# Editing a nanobody against an ATP-cone domain-containing protein

The starting design is a 121-residue nanobody with no reliably predicted position on its target, an ATP-cone domain-containing protein. All structures and binding outcomes described here are computed, not measured.

The target sequence, possibly a single domain of the protein, is: MPKTVIKKDGRKEPFIKEKIVVSAVKSGASVEVARDIAEKIEEHPKDEIKTLWIRKQVSDELKLHNPDWLKRWYSYDKNVKRLHKYGY

The starting nanobody is: QVQLVETGGGSVQAGDSLTLSCAASERISDDYTMGWYRQVPGKEREPVAALWWATGRANYADSVEGRFTISRDNAKNTMYLRMSSLKPEDTAVYYCAADDAGSYDPDPKYWGQGTQVTVSS

Structure prediction before any mutation:
């Protein structure tokens, strides 16, 4: 069960599943879908997980539901996350 | 380098069931996601189902939920797609795919060659 997230630069921060929920909702997902994604990620057996793994799982789930959600997620990831540190 | 081989495709009647298999050439890491995609000629490849290898949790496209079941046999490095209540609109080439959790690419890194599923009304 994750407790720590390892960022791309090697920094560690606490695992907070609500950051996943926010990222998914900002990409267009309903709150229900976003919480389901976050709960599935929370079930990961390791204590430490990489931020890149989390981001990949969210994007894969968004693609299954709606390709437009995936496009918005990548747009936010490239443009908004670099200016603001939202989610993971 | 992971190699994926699909088997089990074929021609069936509407309402029939069919099971696809995807064998991986090596052990699948807990960090992997595996899944099934399908493609109708003239259209883009679309996701059908995905399985998170670490947890065994399955996710489905809305169009197949309740009819298709993805599963795995970890010991055999094999993933399955059981397709029931098949419809003519399920006719497509089905691909299995795998991706490493460290990838930032939206497209899966590894693909099988595809297997044809044809459903006649």
């Amino acid at each position: 069960m994750p407790k720590t997230v390892i960022k791309k630069d090697g920094r560690k921060e606490p695992f907070i599943k609500e950051k996943i929920v926010v990222s998914a909702v900002k990409s267009g997902a309903s709150v229900e879908v976003a919480r389901d994604i976050a709960e599935k990620i929370e079930e990961h057996p390791k204590d430490e997980i990489k931020t890149l793994w989390i981001r990949k799982q969210v994007s894969d789930e968004l693609k299954l539901h709606n390709p437009d959600w995936l496009k918005r997620w990548y747009s936010y990831d490239k443009n908004v996350k670099r200016l603001h540190k939202y989610g993971y | 380098q992971v190699q994926l081989v699909e088997t089990g495709g074929g021609s069936v009647q509407a309402g029939d069931s069919l099971t696809l298999s995807c064998a991986a050439s090596e052990r699948i890491s807990d960090d992997y996601t595996m899944g099934w995609y399908r493609q109708v000629p003239g259209k883009e490849r679309e996701p059908v189902a995905a399985l998170w290898w670490a947890t065994g949790r399955a996710n489905y496209a809305d169009s197949v939920e309740g009819r298709f079941t993805i599963s795995r046999d970890n010991a055999k490095n094999t993933m399955y797609l059981r397709m029931s209540s098949l419809k003519p609109e399920d006719t497509a080439v089905y691909y299995c795919a795998a991706d490493d959790a460290g990838s930032y690419d939206p497209d899966p890194k590894y693909w099988g060659q595809g297997t044809q599923v044809t459903v006649s009304s």

Residues are numbered sequentially along each chain, not by an antibody scheme. Each variant is made from, and compared with, the best design so far, called the parent.

## 1. P108Y

The edit replaces a proline in the binder's CDR3, which has no dependable contacts yet, with tyrosine. In predicted binding, the advantage goes to the variant, which becomes the parent.

The binder now has a defined pose, with Y108 lying against target K56 and D60 and hydrogen-bonding to D60. Tyrosine probably suits this helix because it offers both a ring for the lysine's hydrocarbon stem and a hydroxyl for the carboxylate.

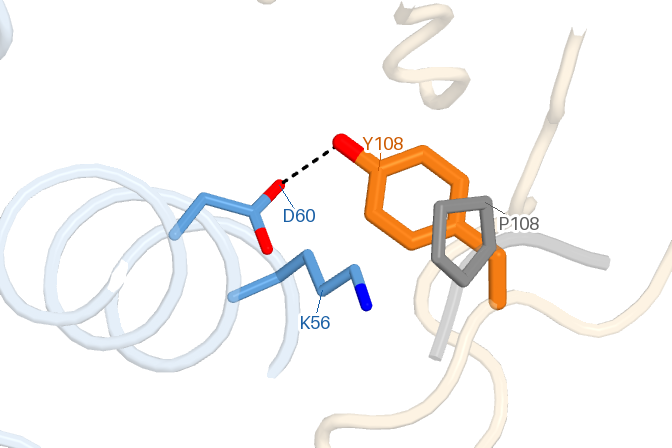
P108Y is shown beside target K56 and D60, with the old side chain gray, the new one orange and target residues blue. Dashes in these pictures mark polar contacts in a single prediction; the text counts only contacts that most of the models share.

## 2. D30S + D99E

Binder D30, in CDR1, grazes target K46 and W53, while D99, in CDR3, rests against target K56 and forms a salt bridge with it. With both edits in place, the binder is predicted to bind far worse, and the parent stays.

The variant has no trustworthy pose. One edit removes a charge and the other extends a charged side chain, but their effects cannot be separated here.

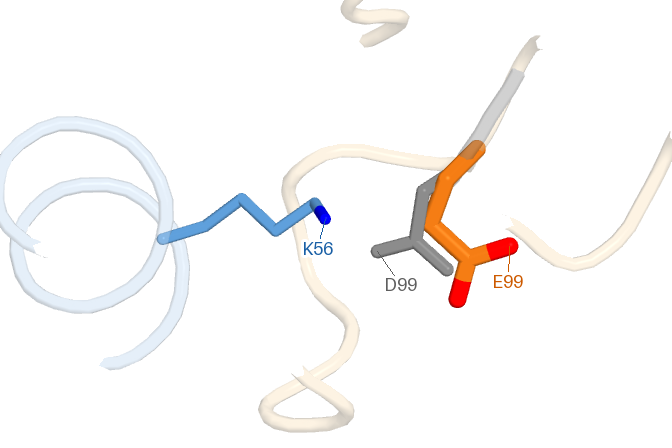
D99E is shown with target K56.

## 3. D30S

This edit alone removes the CDR1 carboxylate that brushes target K46 and W53. Bearing serine, the binder is expected to bind less strongly, so the edit is dropped.

S30 makes no lasting contact. Neighboring D31 loses its salt bridge to target K50, and binder Y108 no longer leans on target K56, suggesting that a peripheral residue can help position others. The milder loss also implies that D99E contributes to the result of variant 2.

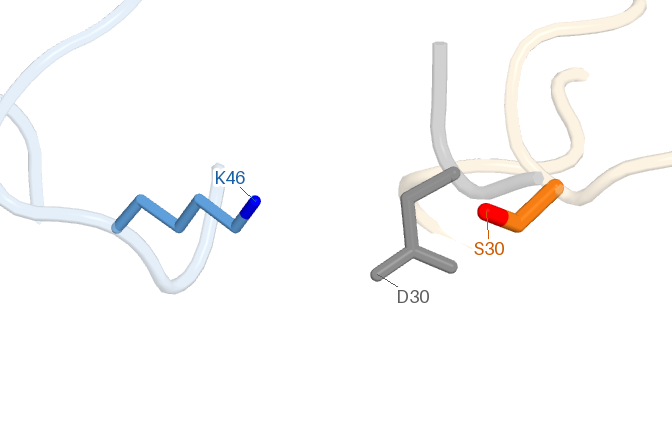
D30S is shown with target K46.

## 4. A54I + P106I

Binder A54, in CDR2, touches target H44 and W53. In CDR3, P106 sits against target Y74 and makes a backbone hydrogen bond to target K56. Predicted binding favors the variant over the parent, and both edits are carried forward.

I54 adds target P45 to the existing contacts, and I106 adds target S59 and L70. Elsewhere, binder W52 reaches target E61, and binder Y104 gains contact with target K8 and a backbone hydrogen bond to R55, although binder T55 leaves target H44. The larger hydrophobic side chains plausibly fill both patches better, but neither can be credited alone.

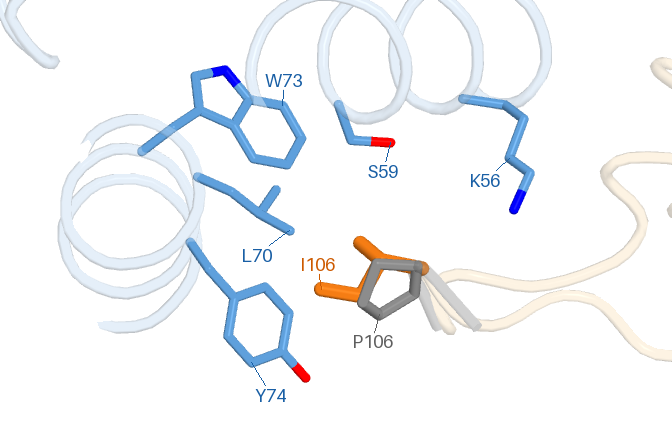
P106I is shown among target K56, S59, L70, W73 and Y74.

## 5. A101L

The edit enlarges a CDR3 alanine that rests on target L52. With leucine in place, modelled binding is worse, and the parent is kept.

L101 contacts target W53 and K56 instead of L52. The space that holds a methyl group may be too small for leucine, forcing it to point elsewhere.

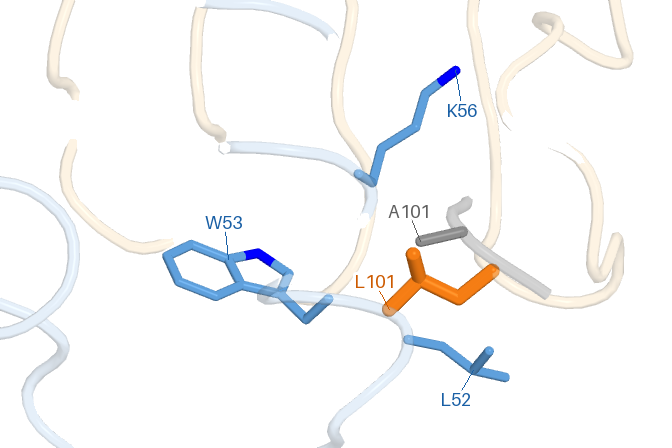
A101L is shown with target L52, W53 and K56.

## 6. D99S + Y108F

Both edits lie in CDR3, where D99 forms a salt bridge with target K56, and Y108 touches that lysine and hydrogen-bonds to target D60. Bearing the pair, the binder is predicted to bind much less strongly, and neither is kept.

S99 only skims K56, and F108 retains just its packing against D60. Binder Y104 also loses its contacts with target K8 and R55. Removing the carboxylate and the tyrosine hydroxyl together probably loosens the loop, though the share of each is unknown.

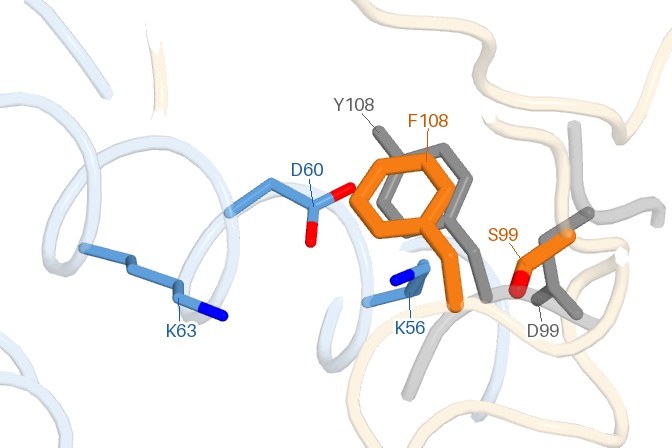
D99S + Y108F is shown with target K56, D60 and K63.

## 7. I54S + N59V

In the binder's CDR2, I54 covers target H44, P45 and W53, while N59 hydrogen-bonds to target K40 and E61. The parent has a large advantage in computed binding and stays.

No reliable pose emerges. Serine gives up hydrophobic surface and valine has no side-chain group for hydrogen bonding, so either or both could be responsible.

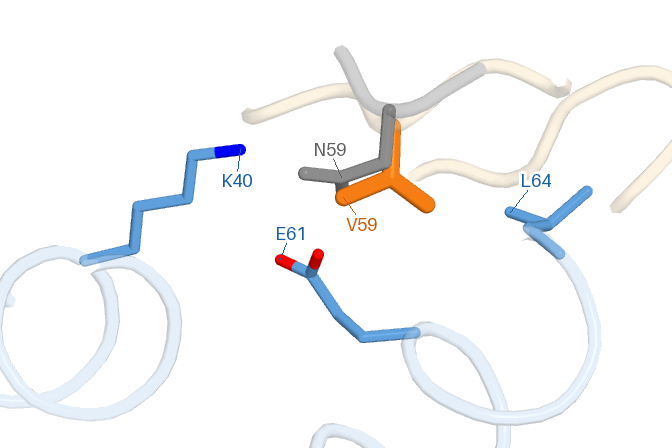
N59V is shown with target K40, E61 and L64.

## 8. S103P

Binder S103, in CDR3, makes only glancing contact with target L52. With proline there, the binder is expected to bind far worse, and serine is retained.

The variant cannot be placed with confidence, which so small a contact does not explain. Proline restricts the backbone and removes an amide hydrogen, so it may distort the loop next to binder Y104.

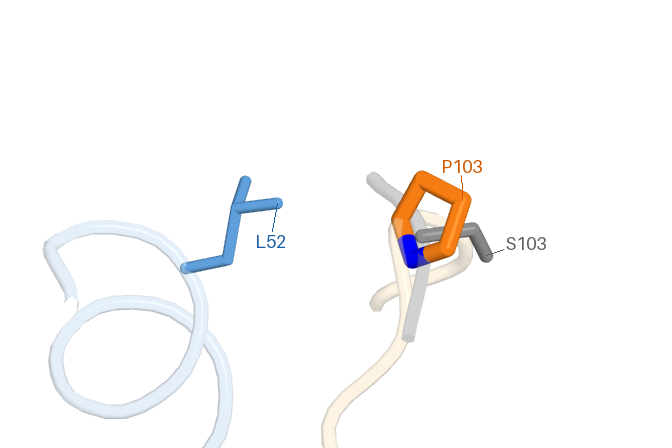
S103P is shown with target L52.

## 9. D99E

The edit adds one methylene to the CDR3 aspartate paired with target K56. Bearing glutamate, the binder has much weaker predicted binding, and the parent stands.

E99 still touches K56 but forms no salt bridge. Binder Y104 loses its backbone hydrogen bond to target R55, while binder R57 gains contact with target E43. Since the charge is unchanged, the likely problem is a side chain too long for this position.

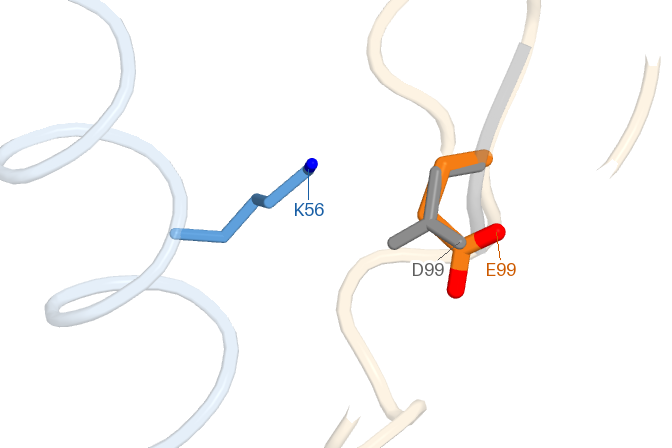
D99E is shown beside target K56.

## 10. N59S

Binder N59, in CDR2, hydrogen-bonds to target K40 and E61 and also presses against E61. The predicted advantage lies with the serine variant, which becomes the parent.

Serine keeps both hydrogen bonds and sheds the packing contact. No new interaction explains the gain, but a smaller polar group may fit between these charged partners with less crowding.

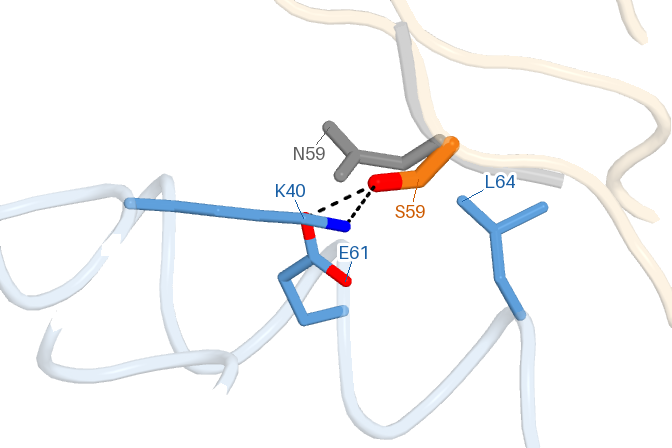
N59S is shown with target K40, E61 and L64.

## 11. Y104F + Y108V

Two CDR3 tyrosines change: Y104 contacts target K8, L52 and R55, and Y108 contacts target K56 and D60. With these edits, the binder is modelled to bind far worse, so both tyrosines stay.

F104 touches only L52, and V108 has no persistent partner. Binder I106 loses target S59 and L70, and binder Y37 loses a hydrogen bond to target K63. Binder R57 gains a salt bridge to target D36, but binder D99 comes near the like-charged target D60. Such scattered changes suggest a shifted pose that cannot be assigned to either edit.

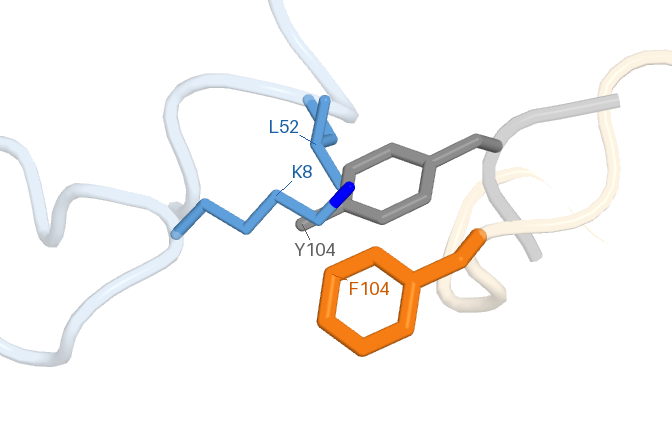
Y104F is shown with target K8 and L52, with the old binder superimposed on the new pose.

## 12. W52Q

Binder W52, in CDR2, spreads across target K40, I41, W53, Q57 and E61 and hydrogen-bonds to Q57. Bearing glutamine instead, the binder is predicted to bind more strongly, and the edit is carried forward.

Q52 still touches W53 and Q57 and now hydrogen-bonds to the backbone of K40. A close approach between binder R57 and target K40, both positive, also disappears. The new bond and reduced repulsion plausibly outweigh the lost aromatic surface.

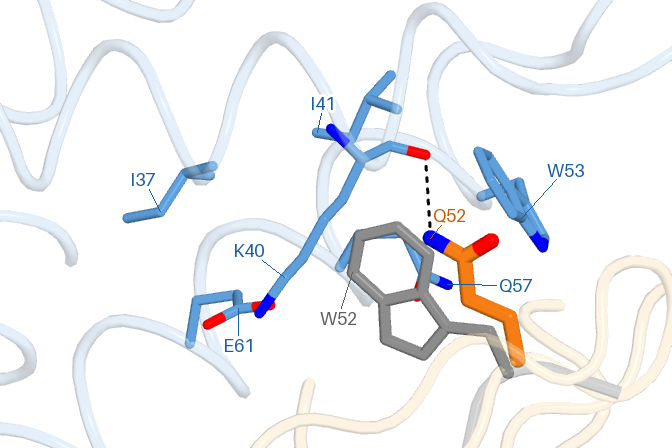
W52Q is shown among target I37, K40, I41, W53, Q57 and E61.

## 13. D107H

Binder D107, in CDR3, only brushes target K56. Variant and parent roughly tie in predicted binding, and the parent is kept.

H107 makes the same faint contact. Although its neighbors both engage the target, this side chain probably contributes little.

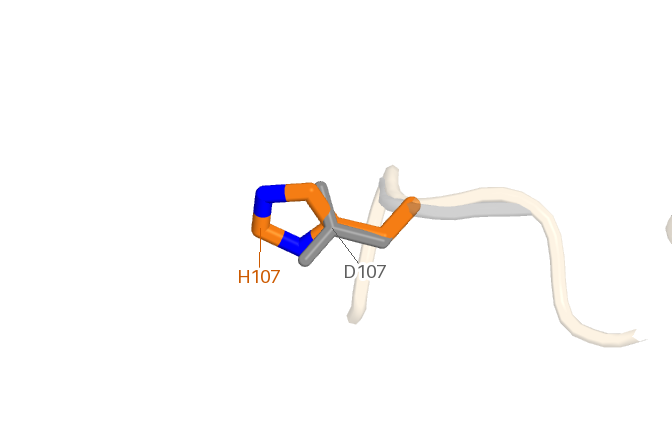
D107H is shown with no target residue near enough to draw.

## 14. S59W

The edit puts tryptophan in place of the CDR2 serine bonded to target K40 and E61. With it, the binder is expected to bind far worse, and the parent stays.

The variant has no dependable pose. The bulky ring probably neither fits the site nor reproduces serine's two hydrogen bonds.

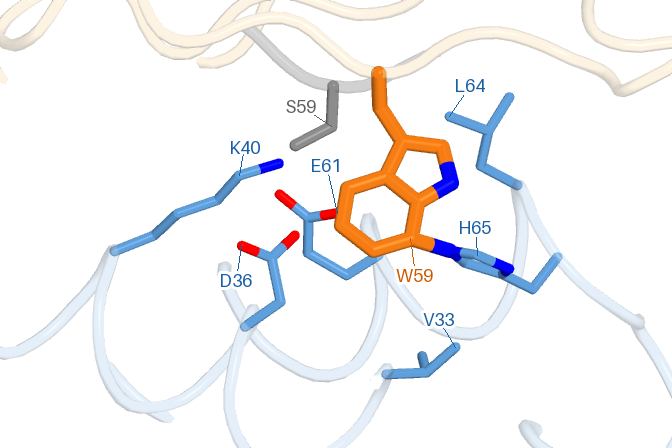
S59W is shown with target V33, D36, K40, E61, L64 and H65.

## 15. Q52W + S59Q

In CDR2, binder Q52 touches target W53 and Q57 and bonds to the K40 backbone, while binder S59 bonds to target K40 and E61. Bearing both edits, the binder has much weaker computed binding, and neither is kept.

W52 recovers its broad contacts, but binder R57 again approaches target K40. Q59 lies against E61 with neither of serine's hydrogen bonds. Binder I54 regains contact with target W53 and binder D99 its salt bridge to target K56, both absent from the current parent, while binder T33 loses contact with K56. Lost hydrogen bonds and renewed repulsion likely outweigh the gains, though the edits are not separated here.

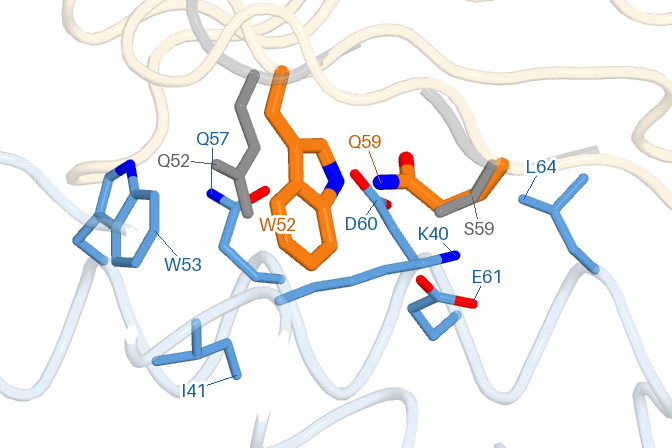
Q52W + S59Q is shown with target K40, I41, W53, Q57, D60, E61 and L64.

## 16. S59K

Lysine replaces the CDR2 serine that links target K40 and E61. In predicted binding, the advantage goes to the parent, which is retained.

K59 loses both bonds, instead hydrogen-bonding to the side chain and backbone of target Q57 and lying along target E61 and L64. Binder Q52 also switches its hydrogen bond from the K40 backbone to Q57. Lysine seems too long to bridge the original partners, and its charge may be unwelcome near K40.

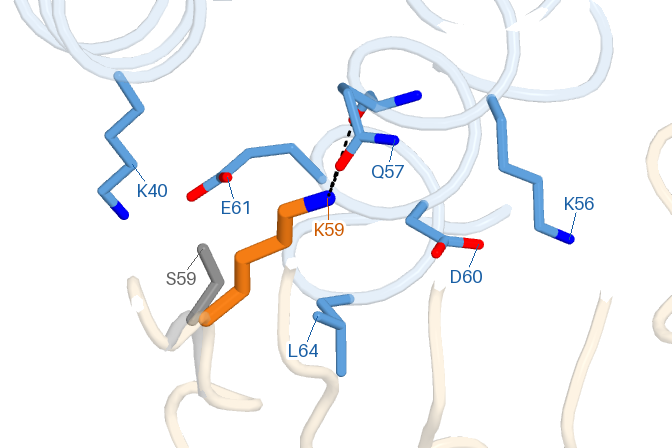
S59K is shown with target K40, K56, Q57, D60, E61 and L64.

## The resulting design

The best design carries W52Q + A54I + N59S + P106I + P108Y. It has a confidently modelled interface and is predicted to bind far better than the starting nanobody.

Its sequence is: QVQLVETGGGSVQAGDSLTLSCAASERISDDYTMGWYRQVPGKEREPVAALQWITGRASYADSVEGRFTISRDNAKNTMYLRMSSLKPEDTAVYYCAADDAGSYDIDYKYWGQGTQVTVSS

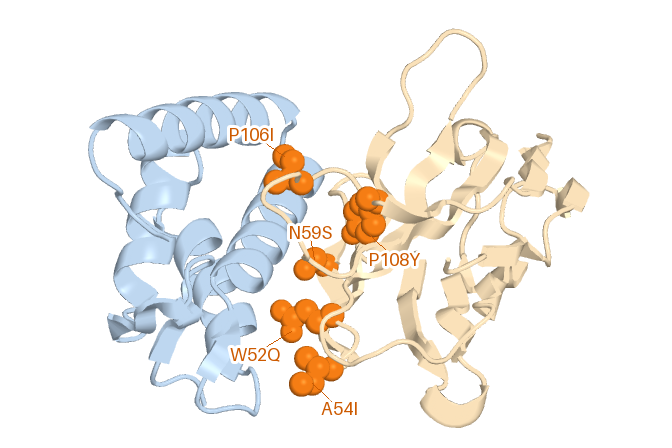
The whole complex is shown with the target pale blue, the binder pale orange and side chains that differ from the start as orange spheres.

## What this target wants from a binder

The predictions favor a CDR3 that grips the target helix around K56. Tyrosine at binder position 108 supplies a ring and a hydrogen bond to target D60, while binder Y104 covers target K8, L52 and R55. Binder position 99 prefers aspartate to the longer glutamate, even though it only packs against K56 in the final model. Isoleucines at binder positions 54 and 106 are favored as a pair, the first meeting target H44 and P45 and the second target S59, L70, W73 and Y74.

Near target K40, the predictions favor neutral polar side chains: glutamine at binder position 52 to reach the K40 backbone, and a small serine at 59 to bridge K40 and target E61. Salt bridges from binder D31 to target K50 and from binder R57 to target E43 add to the modelled interface.

The changes to avoid in the binder are long or bulky side chains at 59, leucine at 101, proline at 103, serine in place of D30, and the joint loss of the tyrosines at 104 and 108. Predicted binding here appears to depend more on side chains of suitable length and well-placed hydrogen bonds than on added bulk.